# A nanobody against a nuclear transport factor 2 family protein

A tyrosine, with an aromatic ring to pack against and a hydroxyl to hydrogen-bond with, stands among the strands that form most of this site. It belongs to a nuclear transport factor 2 family protein from Actinomycetes, and the binder is a nanobody of 122 residues.

Target sequence: MKGASPPTSAASQHLLGNHRVEVSGDRARSLTYARVHHQGAGPFAGRSYECLGEYDDHWARTPAGWLLTSRVFAMTMSIGDVGVLQPG

Starting nanobody: QVQLQESGGGLVQAGGSLRLSCAASGTGIGGKNLGWYRQAPGKEREFVATIDFLGFPIYADSVKGRFTISRDNAKNTVYLQMNSLKPEDTAVYYCAVSEGFEISLGGGWDYWGQGTQVTVSS

Residues are numbered sequentially along each chain, not by an antibody scheme. All structures and effects on binding here are computed, not measured. Each variant is made from the incumbent, the best design up to that point, and compared with it.

## The loops as they start

What happens when the nanobody's Ile58 goes to Pro in CDR2 and Ser104 to Asp in CDR3? The variant comes out behind in the prediction. Ile58 packs against the target's Leu68 and Arg71, while Ser104 only grazes its Thr69 and Ser70. The variant has no reliable placement on the target, so its contacts are unknown. Proline restricts the backbone and may distort CDR2, but the two mutations cannot be separated here.

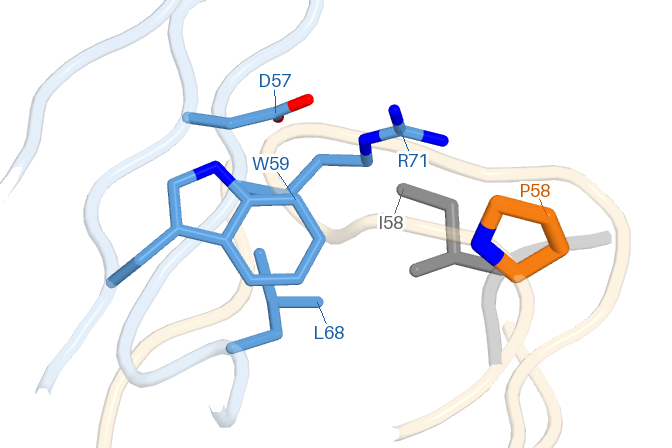
Ile58 to Pro near the target's Leu68 and Arg71, with the variant laid onto the earlier pose, the old side chain gray, the new one orange and target residues blue. In every panel, a dashed line is a polar contact in that particular model; only those that persist from model to model count as bonds in the text.

How about Gly30 to Lys in CDR1, together with Ser104 to His? This pair also comes out behind in the prediction. Gly30 lies lightly against the target's Leu85 and Gln86, and both mutations add bulk where a small residue was. Crowding is possible, but the modelled pose is too uncertain to show it.

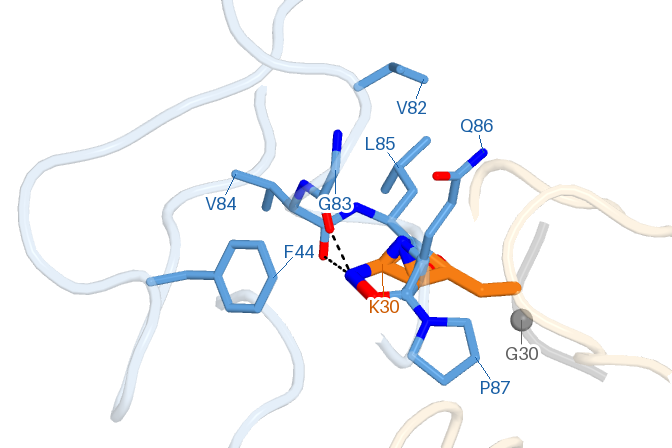
Gly30 to Lys, with the target's Val82, Leu85, Gln86 and Pro87.

What follows from Gly55 to Thr in CDR2 and Ser104 to Glu? The prediction puts the variant behind. The nanobody's Gly55 just brushes the target's His14, and the mutant finds no dependable pose. Branched threonine may not suit a backbone shape that glycine adopts easily, though the glutamate could equally be responsible.

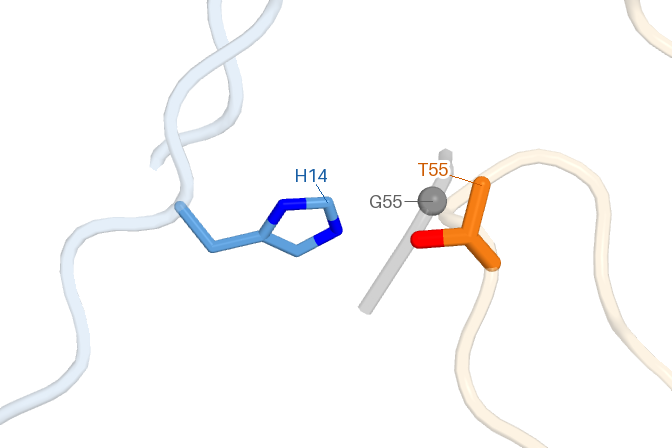
Gly55 to Thr beside the target's His14.

What does Phe53 to Glu do in CDR2? It comes out behind in the prediction. Phe53 rests against the target's Phe73, one aromatic ring on another, and the glutamate variant cannot be placed with confidence. A charged group is probably a poor substitute on this nonpolar surface.

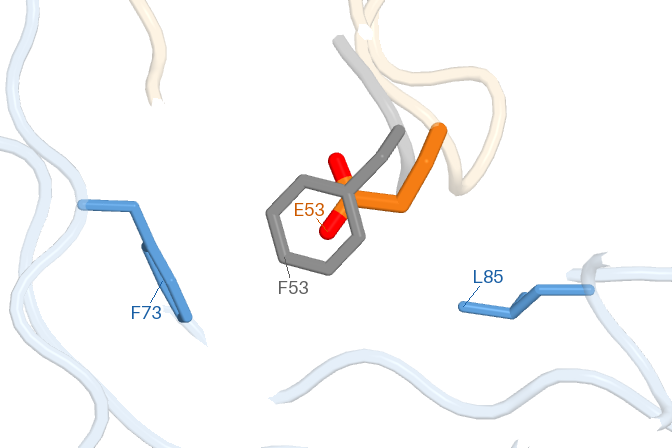
Phe53 to Glu, laid onto the earlier pose, with the target's Phe73 and Leu85.

And Ile103 to Ser with Ser104 to Leu, both in CDR3? In the prediction they come out behind, so the starting design remains the incumbent. Ile103 forms a main-chain hydrogen bond with the target's Arg71, and the variant's pose is too doubtful to say whether that survives. Serine could make the same bond, but isoleucine favors an extended backbone and may help hold it in position. The leucine's share is unknown.

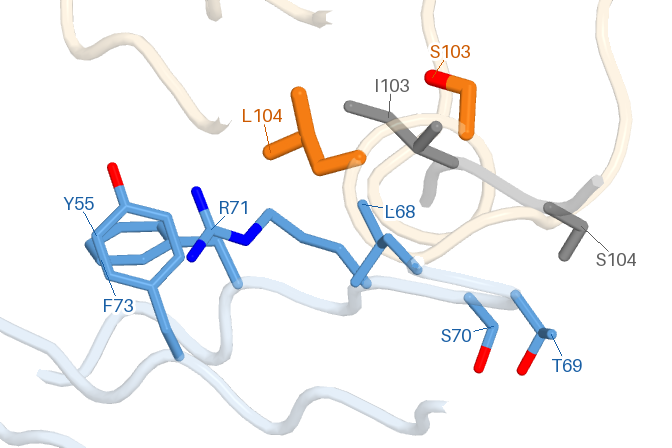
Ile103 to Ser and Ser104 to Leu, laid onto the earlier pose, with the target's Thr69, Ser70, Arg71 and Phe73.

## CDR1 and CDR2 against the helices and strands

What comes of Gly31 to Leu in CDR1 with Gly108 to Ala in CDR3? The variant comes out ahead in the prediction, and both mutations are carried forward. Gly31 scarcely reaches the target's Leu85 and Gln86, whereas leucine packs against them and against Val82. Covering the nonpolar helical residues Val82 and Leu85 is a plausible source of the gain. Position 108 has no lasting contact with the target before or after, but alanine might stiffen CDR3, so the leucine cannot take sole credit.

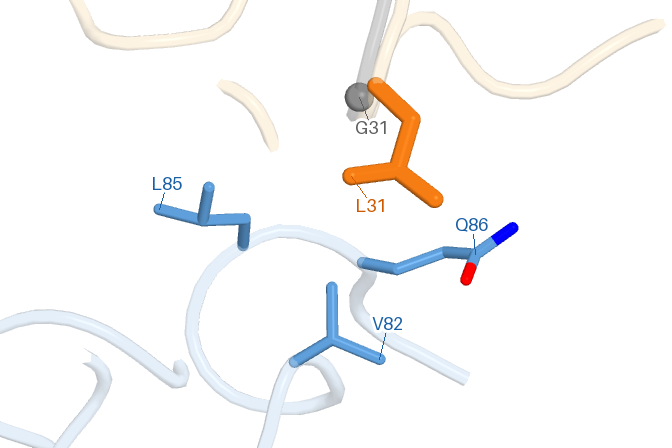
Gly31 to Leu, with the target's Val82, Leu85 and Gln86.

How does Phe56 to Met fare in CDR2? It comes out ahead in the prediction and joins the incumbent. Phenylalanine packs on the target's His14, Leu16, Tyr55 and Arg71, and methionine keeps all but Arg71. The contacts alone do not explain the gain. A flexible nonpolar chain may simply fit here more comfortably than a rigid ring.

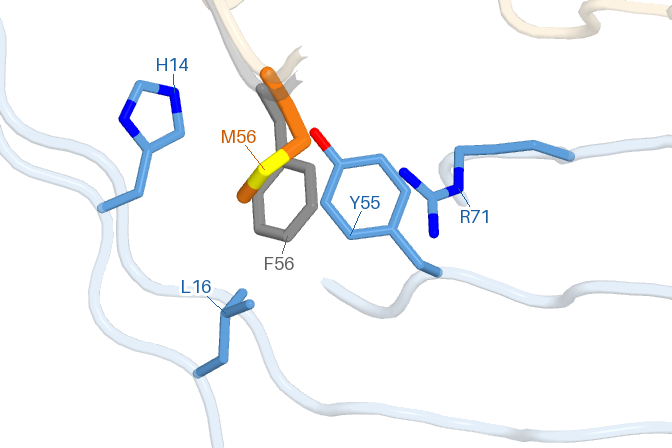
Phe56 to Met among the target's His14, Leu16, Tyr55 and Arg71.

What about Asp52 to Glu in CDR2 plus Ile103 to Arg? This combination comes out far behind in the prediction, with no trustworthy pose. Asp52 packs against the target's Tyr55 and hydrogen-bonds to it, and glutamate's extra carbon may carry the acid out of position. The new arginine, meanwhile, puts a positive charge at the position that pairs with the target's Arg71. Either could do harm.

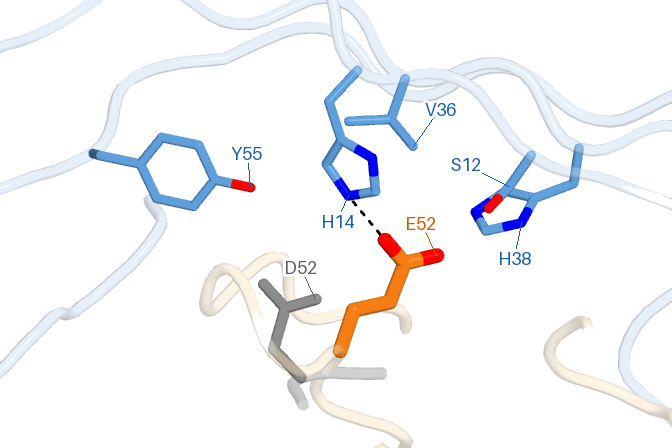
Asp52 to Glu, with the target's His14, Val36, His38 and Tyr55.

Does Gly28 to Ser in CDR1 make a difference? The variant comes out about level in the prediction, and the incumbent stays. Gly28 has no consistent contact, and serine only skims the target's Gln86. The position appears too peripheral for a small polar group to matter.

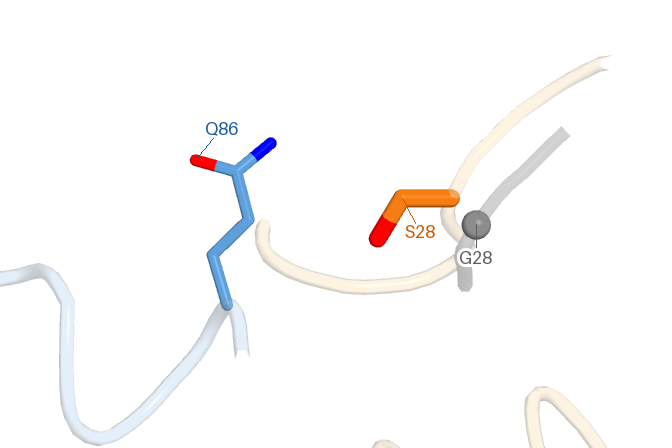
Gly28 to Ser near the target's Gln86.

Where do Gly30 to Tyr and, in CDR3, Leu105 to Ile leave the design? They leave it far behind in the prediction. Tyr30 turns glycine's faint contact into packing on the target's Leu85, Gln86 and Pro87, with a hydrogen bond to Gln86. However, the nanobody's Leu31 loses its hold on Val82, Leu85 and Gln86, perhaps displaced by the ring. Ile105 keeps leucine's packing and main-chain bond with the target's Thr69 but no longer packs on Leu68. The new contacts seem not to make up for the lost ones, and either mutation may contribute.

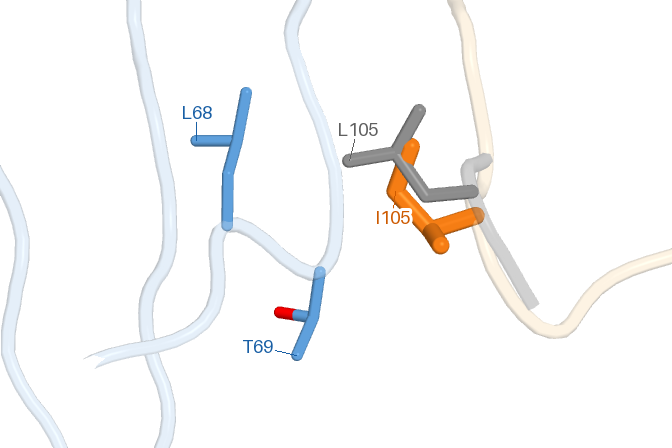
Leu105 to Ile beside the target's Leu68 and Thr69.

What is the effect of Met56 to Gly? It comes out behind in the prediction, and methionine stays. Glycine's backbone hydrogen-bonds to the target's His14, but the packing on His14, Leu16 and Tyr55 is gone. With methionine ahead of both glycine and phenylalanine, this spot seems to favor being filled by a side chain that can adapt to it.

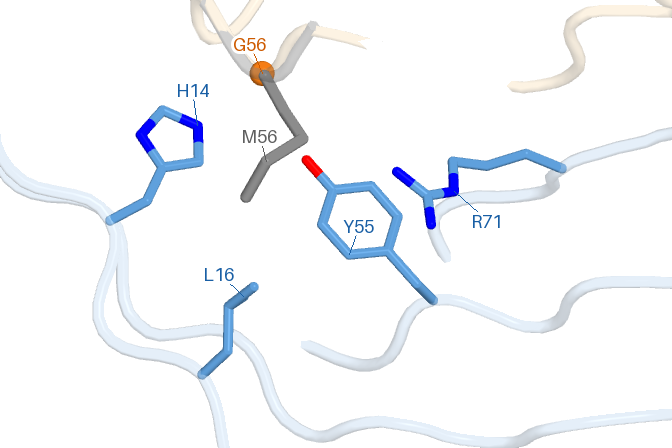
Met56 to Gly, with the target's His14, Leu16, Tyr55 and Arg71.

And Leu54 to Trp, in the same loop? The prediction has it far behind. Leu54 nestles against the target's Val36, Cys51 and Phe73 while its backbone hydrogen-bonds to His14 and His38. The tryptophan variant settles into no convincing pose. Its double ring is probably too large for the space, and misplacing this residue would endanger the hydrogen bonds too.

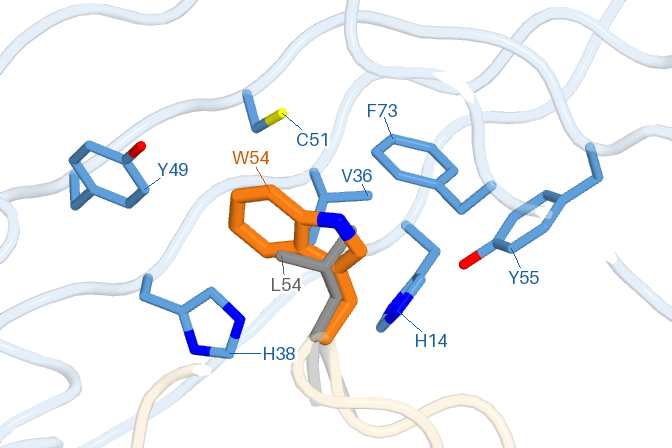
Leu54 to Trp among the target's His14, Val36, His38, Cys51 and Phe73.

## CDR3 along the strand and CDR2 at the tyrosine

What happens with Phe101 to Asn and Ser104 to Asp in CDR3? The pair comes out ahead in the prediction, and both enter the incumbent. Phe101 packs on the target's Met75 and makes a main-chain bond with Phe73, whereas Asn101 only lightly meets Arg71, Val72 and Phe73. Asp104 grazes Thr69 and loses serine's slight contact with Ser70. These thinner contacts do not account for the result, and neither mutation is tested alone. Asp104 also appeared in the variant with Pro58, which suggests that proline was the trouble there, although the backgrounds differ.

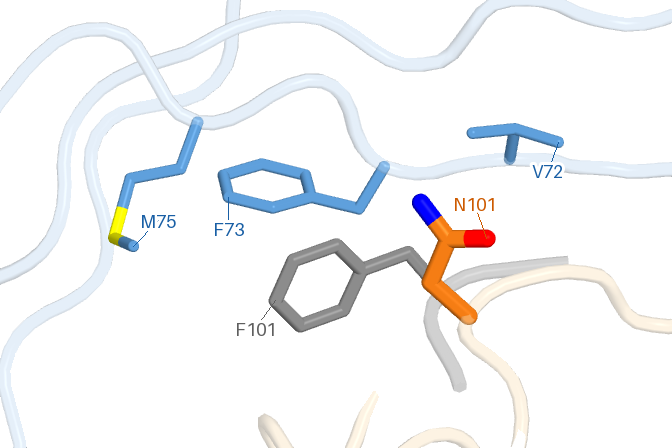
Phe101 to Asn, with the target's Val72, Phe73 and Met75.

How does Asp52 to Leu turn out? It comes out far behind in the prediction, and the complex can no longer be modelled with assurance. Leucine resembles aspartate in shape but cannot use its side chain to hydrogen-bond with the target's Tyr55. Taken with the Glu52 variant, this suggests that the position needs a polar group at the right reach, although only this variant changes it alone.

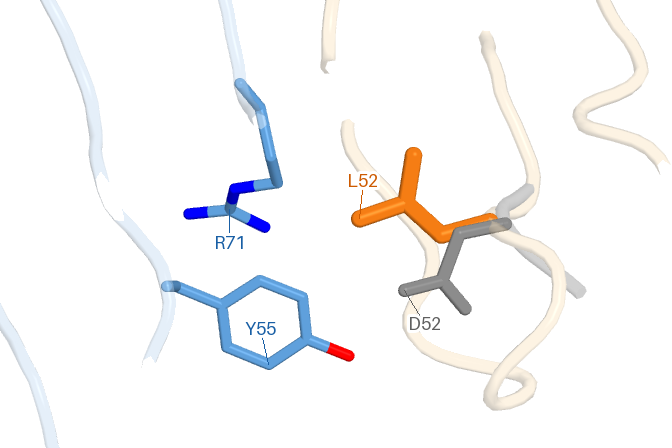
Asp52 to Leu, laid onto the earlier pose, with the target's Tyr55 and Arg71.

What of Met56 to Phe combined with Leu105 to Gly? Together they come out far behind in the prediction. Phe56 matches methionine's contacts and adds the target's Arg71, against which the nanobody's Ile103 now packs as well. Gly105 keeps the main-chain bond with Thr69 but gives up leucine's packing on Leu68 and Thr69. Phenylalanine has already trailed methionine, and leaving this patch bare while loosening the backbone probably adds to the cost.

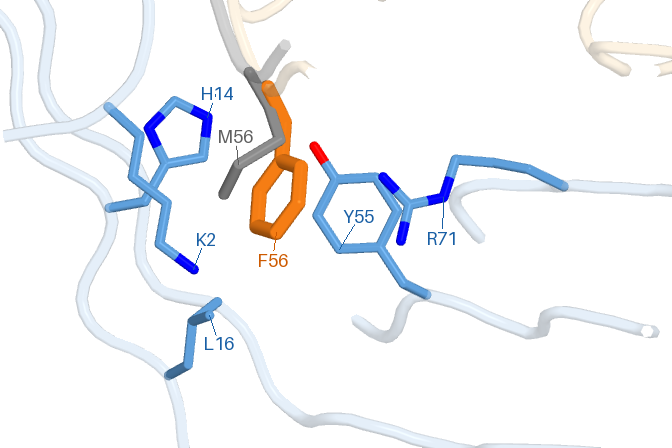
Met56 to Phe among the target's His14, Leu16, Tyr55 and Arg71.

What do Gly55 to Ala and Leu105 to Tyr bring? The variant comes out roughly even in the prediction, and neither mutation is kept. Ala55 brushes the target's His38 as well as His14. Tyr105 preserves leucine's packing on Leu68 and Thr69 and its main-chain bond, and extends to Ser70. The nanobody's Asn101 also gains hydrogen bonds to the backbone of the target's Phe73. Both mutations seem tolerated, unless their effects cancel, but the added contacts bring no predicted advantage.

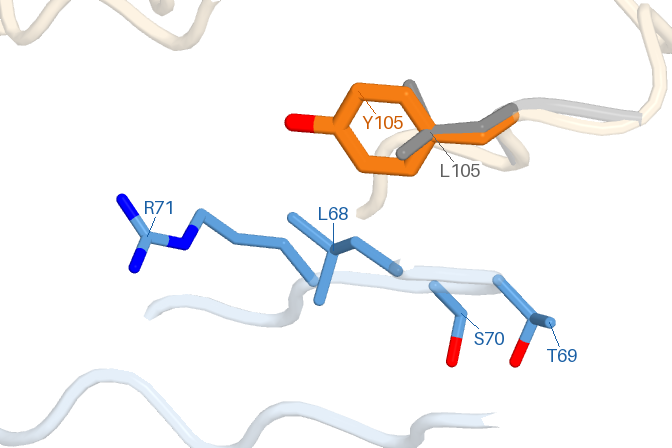
Leu105 to Tyr along the target's Leu68, Thr69, Ser70 and Arg71.

## The whole interface

The best design carries Gly31 to Leu, Phe56 to Met, Phe101 to Asn, Ser104 to Asp and Gly108 to Ala. It comes out far ahead of the start in the prediction, with a moderately confident interface.

Its sequence: QVQLQESGGGLVQAGGSLRLSCAASGTGIGLKNLGWYRQAPGKEREFVATIDFLGMPIYADSVKGRFTISRDNAKNTVYLQMNSLKPEDTAVYYCAVSEGNEIDLGGAWDYWGQGTQVTVSS

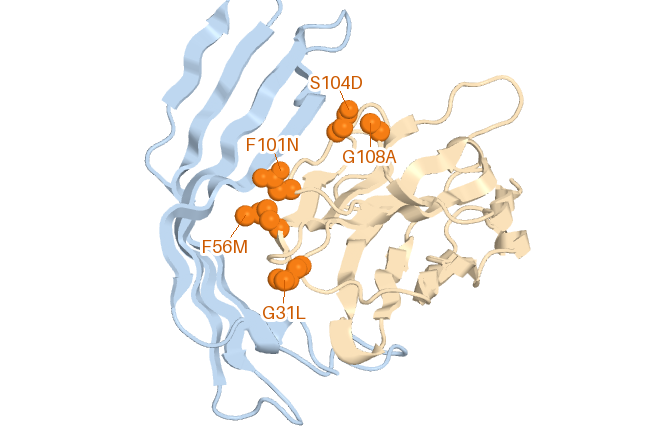
The whole final complex, with the target pale blue, the nanobody pale orange and the side chains that differ from the start as orange spheres.

What does this target want from a binder? The predictions favor an interface carried by CDR2. They prefer Asp52 bonded to the target's Tyr55, an aromatic residue at 53 against its Phe73, and a leucine-sized residue at 54 whose backbone meets its His14 and His38. Flexible, nonpolar Met56 covers the target's His14, Leu16 and Tyr55, and Ile58 rests on its Leu68 and Arg71.

On evidence from paired mutations, the predictions also favor Leu31 against the target's Val82 and Leu85, and a CDR3 whose backbone pairs with its Arg71 and Thr69 through positions 103 and 105. Position 105 seems to need a side chain that reaches the target's Leu68, as leucine and tyrosine do. Polar Asn101 and Asp104 are favored together, despite making little contact.

The clearest things to avoid, by these predictions, are leucine at 52, an acid at 53, tryptophan at 54 and glycine at 56. Bulk at 30, proline at 58, glutamate at 52 and replacements for Ile103 are suspect too, though each came with a second mutation. Extra contacts alone are a poor guide to predicted binding here, especially when they come at the expense of existing packing.